# Fitting a nanobody to a bacterial lipoprotein

The target was a bacterial protein containing an ABC-type transport auxiliary lipoprotein component domain. The site lay mostly across its beta strands, where hydrophobic and charged side chains sit close together. Every structure and binding outcome here was computed, with nothing measured at the bench.

Target sequence: MRKPALCLISLALVMSVTACSRSPRSSFYTLVPQAAPPPALSPAAPSVSVGPVTIPELVDRPQIVVRVAENRVEVLESHRWAEPLKSEIPRLMAQDLGRMLGSSRVSSYGQSAGADATYRVLVDIVRLEAVPGDAATVQALWTVRRGNARIKGESLVREKVSAPGYDQLISACSRALGGVSSDIAKAIRADAAALP

Starting nanobody: QVQLQESGGGSVQAGGSLRLSCVASGSTSGIFLMDWYRQAPGKQRELVAGINRRGLTDYGDFVKGRFTISRDNAKNTVYLQMDSLKPEDTAVYYCAAYVILSAFTDEQYWGHGTQVTVSS

Computed backbone of the complex, before any changes:
Amino acid sequence: MRKPALCLISLALVMSVTACSRSPRSSFYTLVPQAAPPPALSPAAPSVSVGPVTIPELVDRPQIVVRVAENRVEVLESHRWAEPLKSEIPRLMAQDLGRMLGSSRVSSYGQSAGADATYRVLVDIVRLEAVPGDAATVQALWTVRRGNARIKGESLVREKVSAPGYDQLISACSRALGGVSSDIAKAIRADAAALP
Amino acid sequence: QVQLQESGGGSVQAGGSLRLSCVASGSTSGIFLMDWYRQAPGKQRELVAGINRRGLTDYGDFVKGRFTISRDNAKNTVYLQMDSLKPEDTAVYYCAAYVILSAFTDEQYWGHGTQVTVSS
Repeated sequence: MRKPALCLISLALVMSVTACSRSPRSSFYTLVPQAAPPPALSPAAPSVSVGPVTIPELVDRPQIVVRVAENRVEVLESHRWAEPLKSEIPRLMAQDLGRMLGSSRVSSYGQSAGADATYRVLVDIVRLEAVPGDAATVQALWTVRRGNARIKGESLVREKVSAPGYDQLISACSRALGGVSSDIAKAIRADAAALP
Repeated sequence: QVQLQESGGGSVQAGGSLRLSCVASGSTSGIFLMDWYRQAPGKQRELVAGINRRGLTDYGDFVKGRFTISRDNAKNTVYLQMDSLKPEDTAVYYCAAYVILSAFTDEQYWGHGTQVTVSS
């Protein structure tokens, strides 16, 4: 009479222990270029090297950071960047700038193709803020150097989130960074048009 | 308002070195970029070096590793170390500061310049 009851209790304990050991899955996110590919490349389009890019220390981590109140953020352990933002943002901006300028010669900092670029872009991201259910905001101070001349600018871009979830919030981050790239592209075009 | 005071200019033989200093005073908290420019007689002012608020540096194409910009955050001072000086480096060297006062409002401040003369 005691042996069958003991076996059943032991089996239930083993199943309970294995069920409790599973870890939750993490989601990994990338930024996505926002500019449409141009219909044709321009042979006169300038070459551009993008970076280095600096970002706020608060967001310089693998975990996605979101603002949930005026004085409170959450560091999301299960929602992460697939690669460091310091690497991804220059590549994203180079892709967007290349499309906006119609140039095949736009690269991120550290690529050998960018060593002789006509324009060199430095970006200091002062604010990269993601507010779930509301918006992503990017504030950036940037410079564009051509030879021995320098152009400076500031961008403040807010992109609304159109649906719940972190996919839409990260998409808004991509659009906000695309807005910064658009401002830089305008500055480069204006400088190029003013050349003799 | 930002005031800039350059120092360290002078005369030196080709191959020599000089160190320029630029001290910023006044409302310095909004400075996001400090640059050195130079202007030789009859030439346009050209970028020598720049350093942003995060310490990223950039150099004009002619520098080719001969000059180094740095800063001392505690003293609000930016330095330009100039090595392997050539006669073509002879110019007035100007410090410039760029300040963002509010969104889409910026101001540019200049020092009075310091003369650098490099003789053969």

Residues are numbered sequentially along each chain, without an antibody numbering scheme. All substitutions were in the binder, and each mutant was built from and compared with the incumbent, the best design so far.

(1) F32R+A103S+F104G changed the CDR1 and CDR3 loops. Binder F32 had rested on target L141, while A103 grazed target E154 and F104 hydrogen-bonded to it through its own backbone. This mutant was predicted to bind far worse and was discarded. It had no reliable placement on the target, and no single substitution could be blamed.

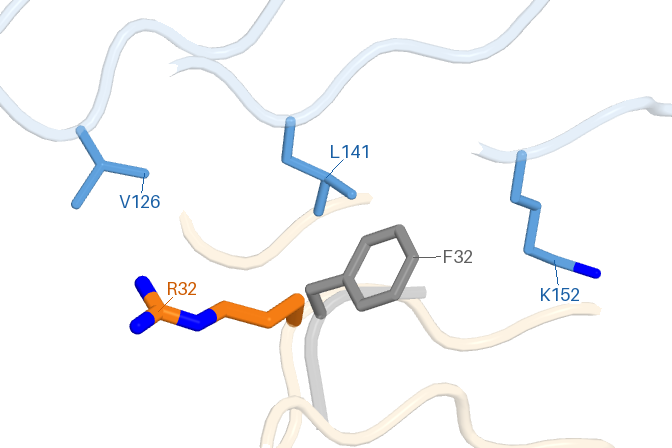
F32R near target V126, L141 and K152, with the old side chain gray, the new one orange and target residues blue. These views use one predicted model apiece and draw its polar contacts as dashes; the text goes by what most predictions agree on, which may be fewer bonds.

(2) G50Y+D58F+Y59H altered CDR2. Binder D58 had formed salt bridges with target R145 and R150 and touched L122, G50 had brushed R150, and the Y59 backbone had hydrogen-bonded to R145. When these substitutions were introduced, the modelled complex was far weaker, so the starting design stayed. No convincing pose emerged. Removing an acid from between two arginines was a plausible cause, as was crowding where the glycine had been.

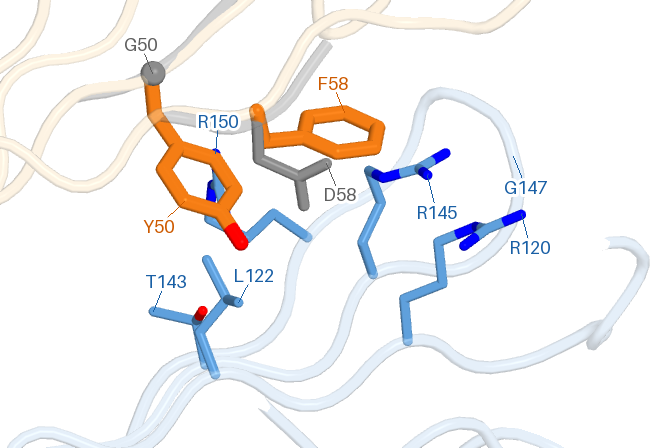
D58F and G50Y laid onto the earlier pose, near target L122, R145 and R150.

(3) G50S+D58G+D106N replaced the same G50 and D58 beside target R150, plus D106 in CDR3, which had no lasting contact. The verdict was a binder expected to be far looser than the incumbent, and it was dropped. Its pose was uncertain too. Losing the D58 salt bridges could explain both this mutant and the previous one, although both also lost G50.

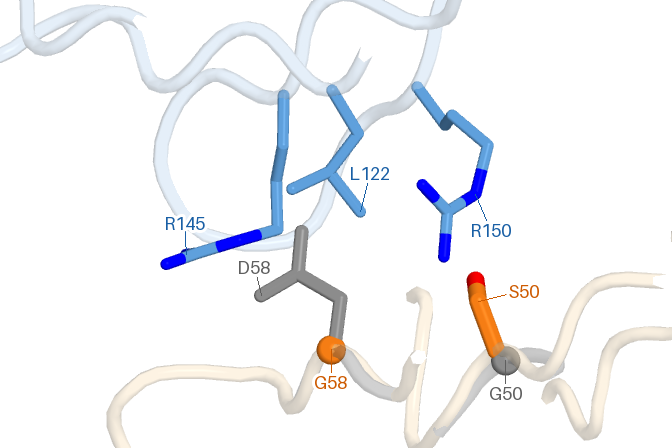
D58G and G50S laid onto the earlier pose, near target L122, R145 and R150.

(4) E107K reversed the charge of a CDR3 residue that had no persistent contact with the target. This mutant was predicted to bind better and became the incumbent. K107 found no regular partner either, although binder R54 now leaned on target D124. The contacts offered no direct explanation for the gain.

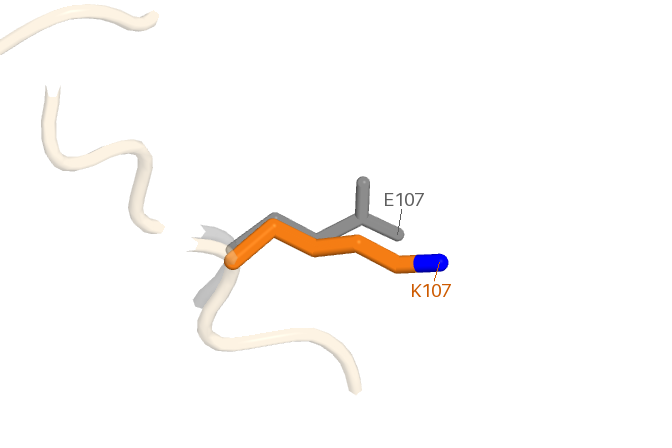
E107K, with no target residue close enough to draw.

(5) F32Y+R54F+L101I involved all three CDRs. Binder F32 had lain against target L141 and K152, R54 had touched target T54 and D124 and hydrogen-bonded to the I55 backbone, and L101 had no regular partner. With these substitutions, the computed complex was far weaker, and the incumbent stood. There was no dependable pose. Phenylalanine cannot make arginine's side-chain hydrogen bonds, which may have contributed.

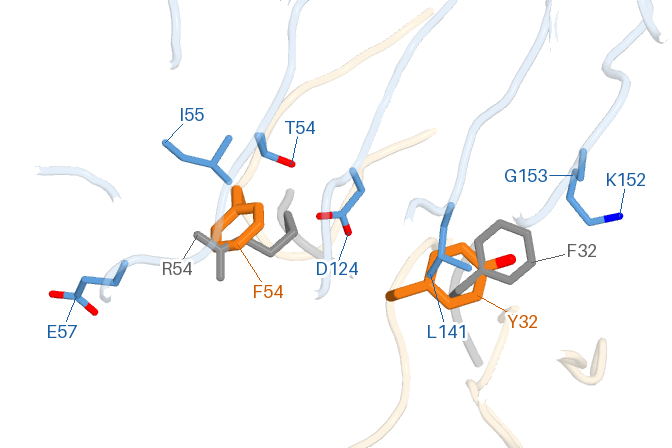
R54F and F32Y with target T54, I55, D124, L141 and K152.

(6) N52D+L56D+L101T put two acids into CDR2. Binder N52 had skimmed target D124, L56 had covered target P52 and T54, and L101 had been unengaged. The prediction was a far looser binder than the incumbent, so it was set aside. No trustworthy pose remained. The acids may have repelled target D124, and replacing leucine may have cost hydrophobic contact.

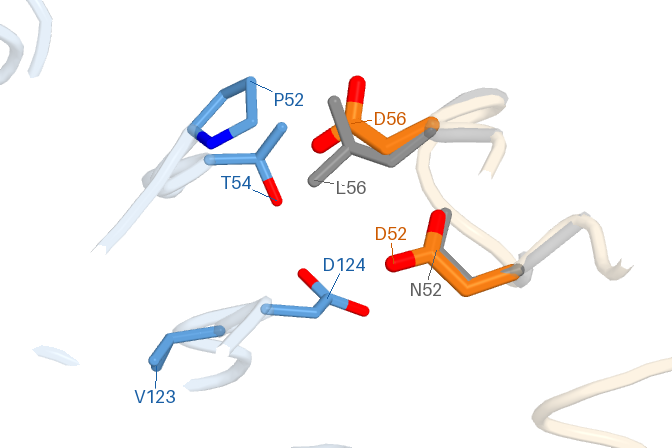
L56D and N52D laid onto the earlier pose, near target P52, T54, V123 and D124.

(7) N52T changed only the asparagine at the edge of target D124. This mutant was expected to bind better and was carried forward. T52 made no consistent contact itself, but binder R54 gained a hydrogen bond to the target I125 backbone, and L56 reached target V53 and L122. Binder R53 and D58 lost packing against target V126 and R145, respectively. The compact, branched threonine perhaps let CDR2 settle more favorably.

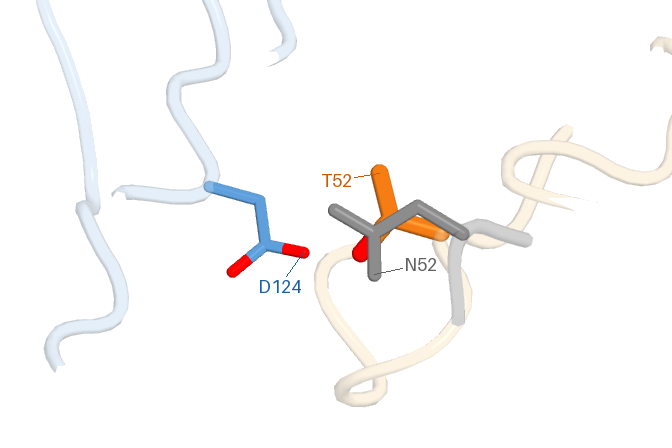
N52T beside target D124.

(8) T57I made a CDR2 residue that only brushed target L122 more hydrophobic. Once it was introduced, predicted binding was essentially unchanged, and the incumbent stayed. I57 touched L122 just as lightly, while binder D58 regained packing against target R145. Position 57 seemed too peripheral for the change to matter much.

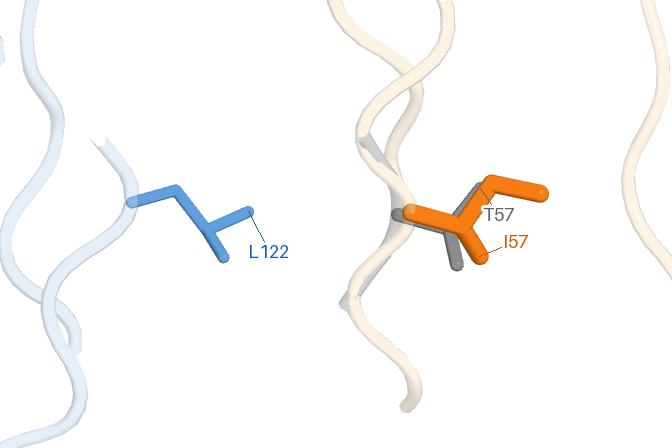
T57I beside target L122.

(9) R54S shortened a busy CDR2 residue, which had touched target T54, formed a salt bridge with D124 and hydrogen-bonded to the I55 and I125 backbones. The mutant was computed to be on par with the incumbent and was not kept. S54 hydrogen-bonded to target T54 and D124, and binder T52 also bonded to D124, while I100 left target L141. Short polar contacts apparently compensated for the lost charge and reach.

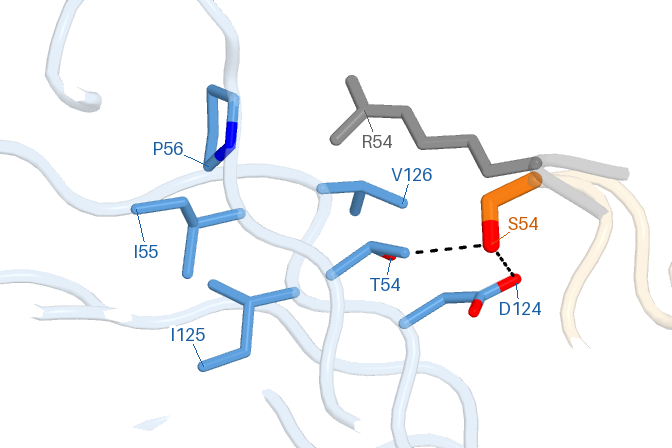
R54S among target T54, I55, D124 and I125.

(10) F32R+L33F+D106N changed two CDR1 neighbors and one CDR3 residue. Binder F32 had sat on target L141, L33 had lain against target R150 and K152, and D106 had grazed K152. This mutant was predicted to bind better and took over as incumbent. In a shifted pose, R32 kept the L141 contact and added a salt bridge to target E154, F33 covered L141 and K152, and N106 hydrogen-bonded to the K152 backbone. Binder D35 switched its salt bridge from R150 to K152, and T52 bonded to target D124. Arginine plausibly suited this spot by offering a nonpolar stem to the leucine and a charged tip to the glutamate, but the gain belonged to the trio.

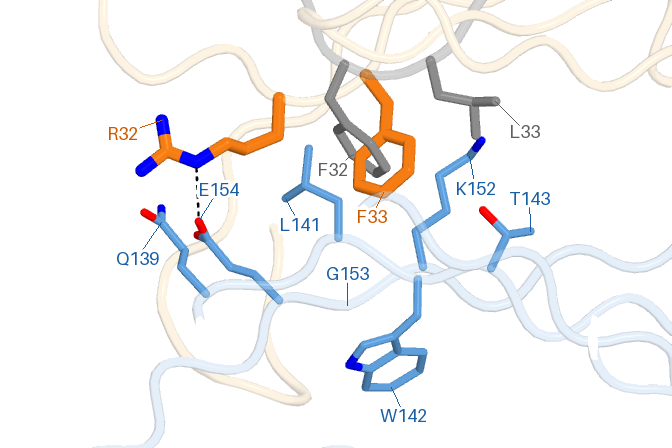
L33F and F32R with target L141, K152 and E154.

(11) Y98W enlarged a CDR3 ring that had rested on target K152. With tryptophan in place, the modelled complex was about as tight as before, so tyrosine stayed. W98 rested on the same lysine, suggesting that the larger ring had found no extra surface.

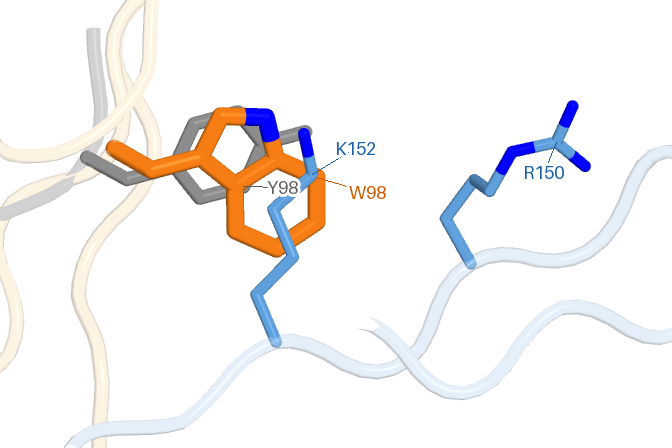
Y98W beside target R150 and K152.

(12) T57I+Y98W+F104G combined substitutions seen earlier. Binder T57 had brushed target L122, Y98 had touched target K152, and F104 had lain against target W142, D183, K186 and A187. The result was a binder expected to be tighter than the incumbent, and all three were kept. I57 remained peripheral and G104 made no lasting contact, but W98 now spread across target K152, G153 and E154. Since T57I and Y98W had each been neutral alone, a flexible glycine may have helped CDR3 seat the tryptophan, though F104G was never tested by itself.

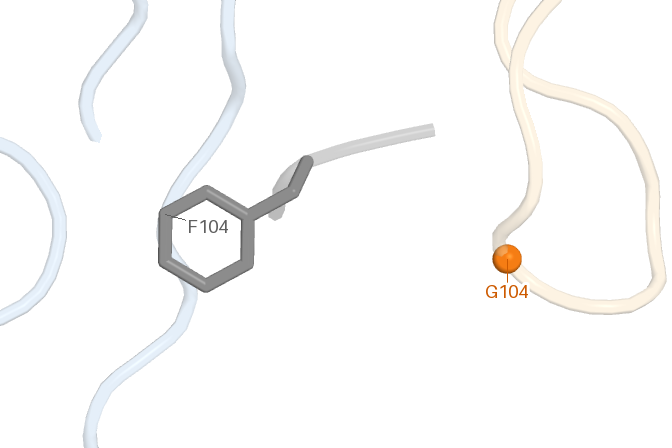
F104G, with the old binder laid onto the new pose and no target residue close enough to draw.

(13) L56Y replaced the CDR2 leucine nestled against target P52, L122, V123 and D124. This mutant was predicted to bind about the same and was not adopted. Y56 kept those contacts, reached target T54 and hydrogen-bonded to the P52 backbone. However, binder D58 and Y59 lost their polar links to target R145, and T52 lost packing against D124, so gains and losses probably cancelled.

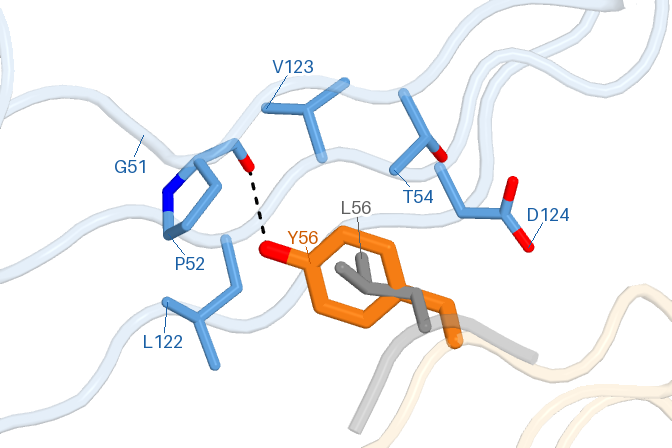
L56Y among target P52, T54, L122, V123 and D124.

(14) R32Y removed the CDR1 arginine that lay on target L141 and paired with E154. When it was introduced, the computed complex was far weaker, and arginine stayed. Y32 still touched L141, reached target V126 and hydrogen-bonded to D124, but the E154 salt bridge was gone, and binder T52 and D58 lost some packing. An aromatic ring had served here in earlier incumbents, so the shifted interface had probably come to depend on that bridge.

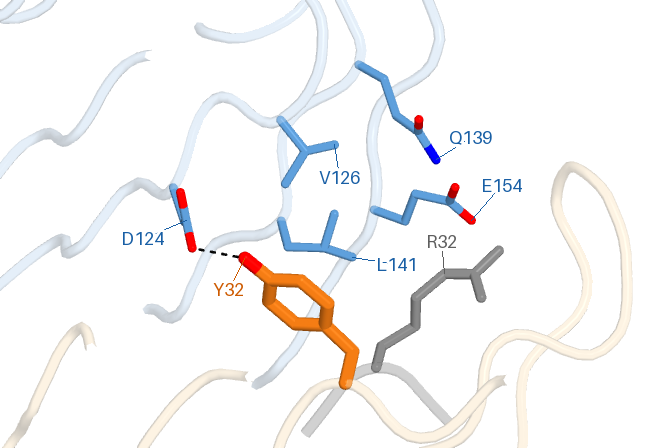
R32Y with target D124, V126, L141 and E154.

(15) R32G+F33Y+R54K changed three interface residues. Binder R32 had held target L141 and E154, F33 had covered L141 and K152, and R54 had engaged target T54, I55, D124, I125 and V126. The mutant was predicted to be far looser than the incumbent and was rejected. It had no reliable pose. Losing R32 again was a likely contributor, although the other substitutions could not be cleared.

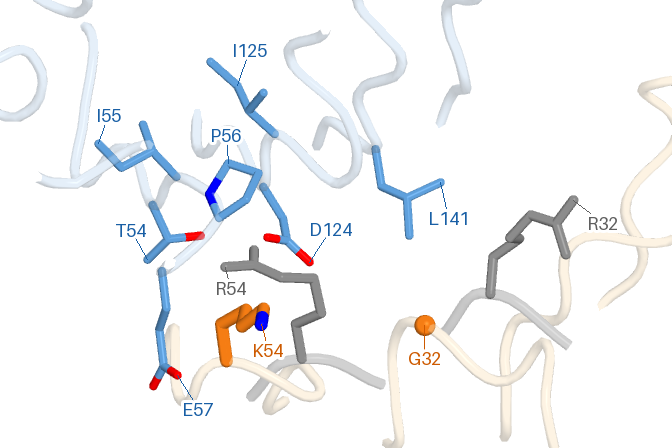
R54K and R32G with target T54, I55, D124, I125 and L141.

The best design was mutant 12, carrying F32R+L33F+N52T+T57I+Y98W+F104G+D106N+E107K. It was predicted to bind far better than the starting nanobody, with a confidently modelled interface.

Final sequence: QVQLQESGGGSVQAGGSLRLSCVASGSTSGIRFMDWYRQAPGKQRELVAGITRRGLIDYGDFVKGRFTISRDNAKNTVYLQMDSLKPEDTAVYYCAAWVILSAGTNKQYWGHGTQVTVSS

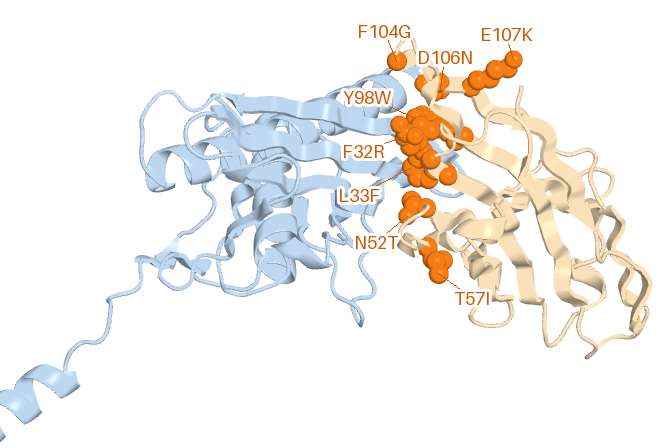
The final complex, with the target pale blue, the binder pale orange and side chains that differ from the start as orange spheres.

The predictions favored a binder that covered the target's exposed leucines while pairing with the charges around them. In CDR1, that meant arginine at 32 for target L141 and E154, a ring at 33 over L141 and K152, and an acid at 35 for K152. Binder acids D58 and D61 met target R145, with D58 also reaching R150.

Around target D124, they favored hydrogen-bond donors: threonine at binder position 52, and arginine at 54, where serine did about as well when tried. Position 56 suited leucine or tyrosine against target P52 and L122. In CDR3, W98 was favored in company with G104 and I57, and K107 helped without an evident contact.

The clearest thing to avoid was giving up R32 once it had paired with target E154. On the weaker evidence of combined substitutions, the predictions also disfavored replacing binder G50 and D58 together, or placing acids at 52 and 56 near target D124.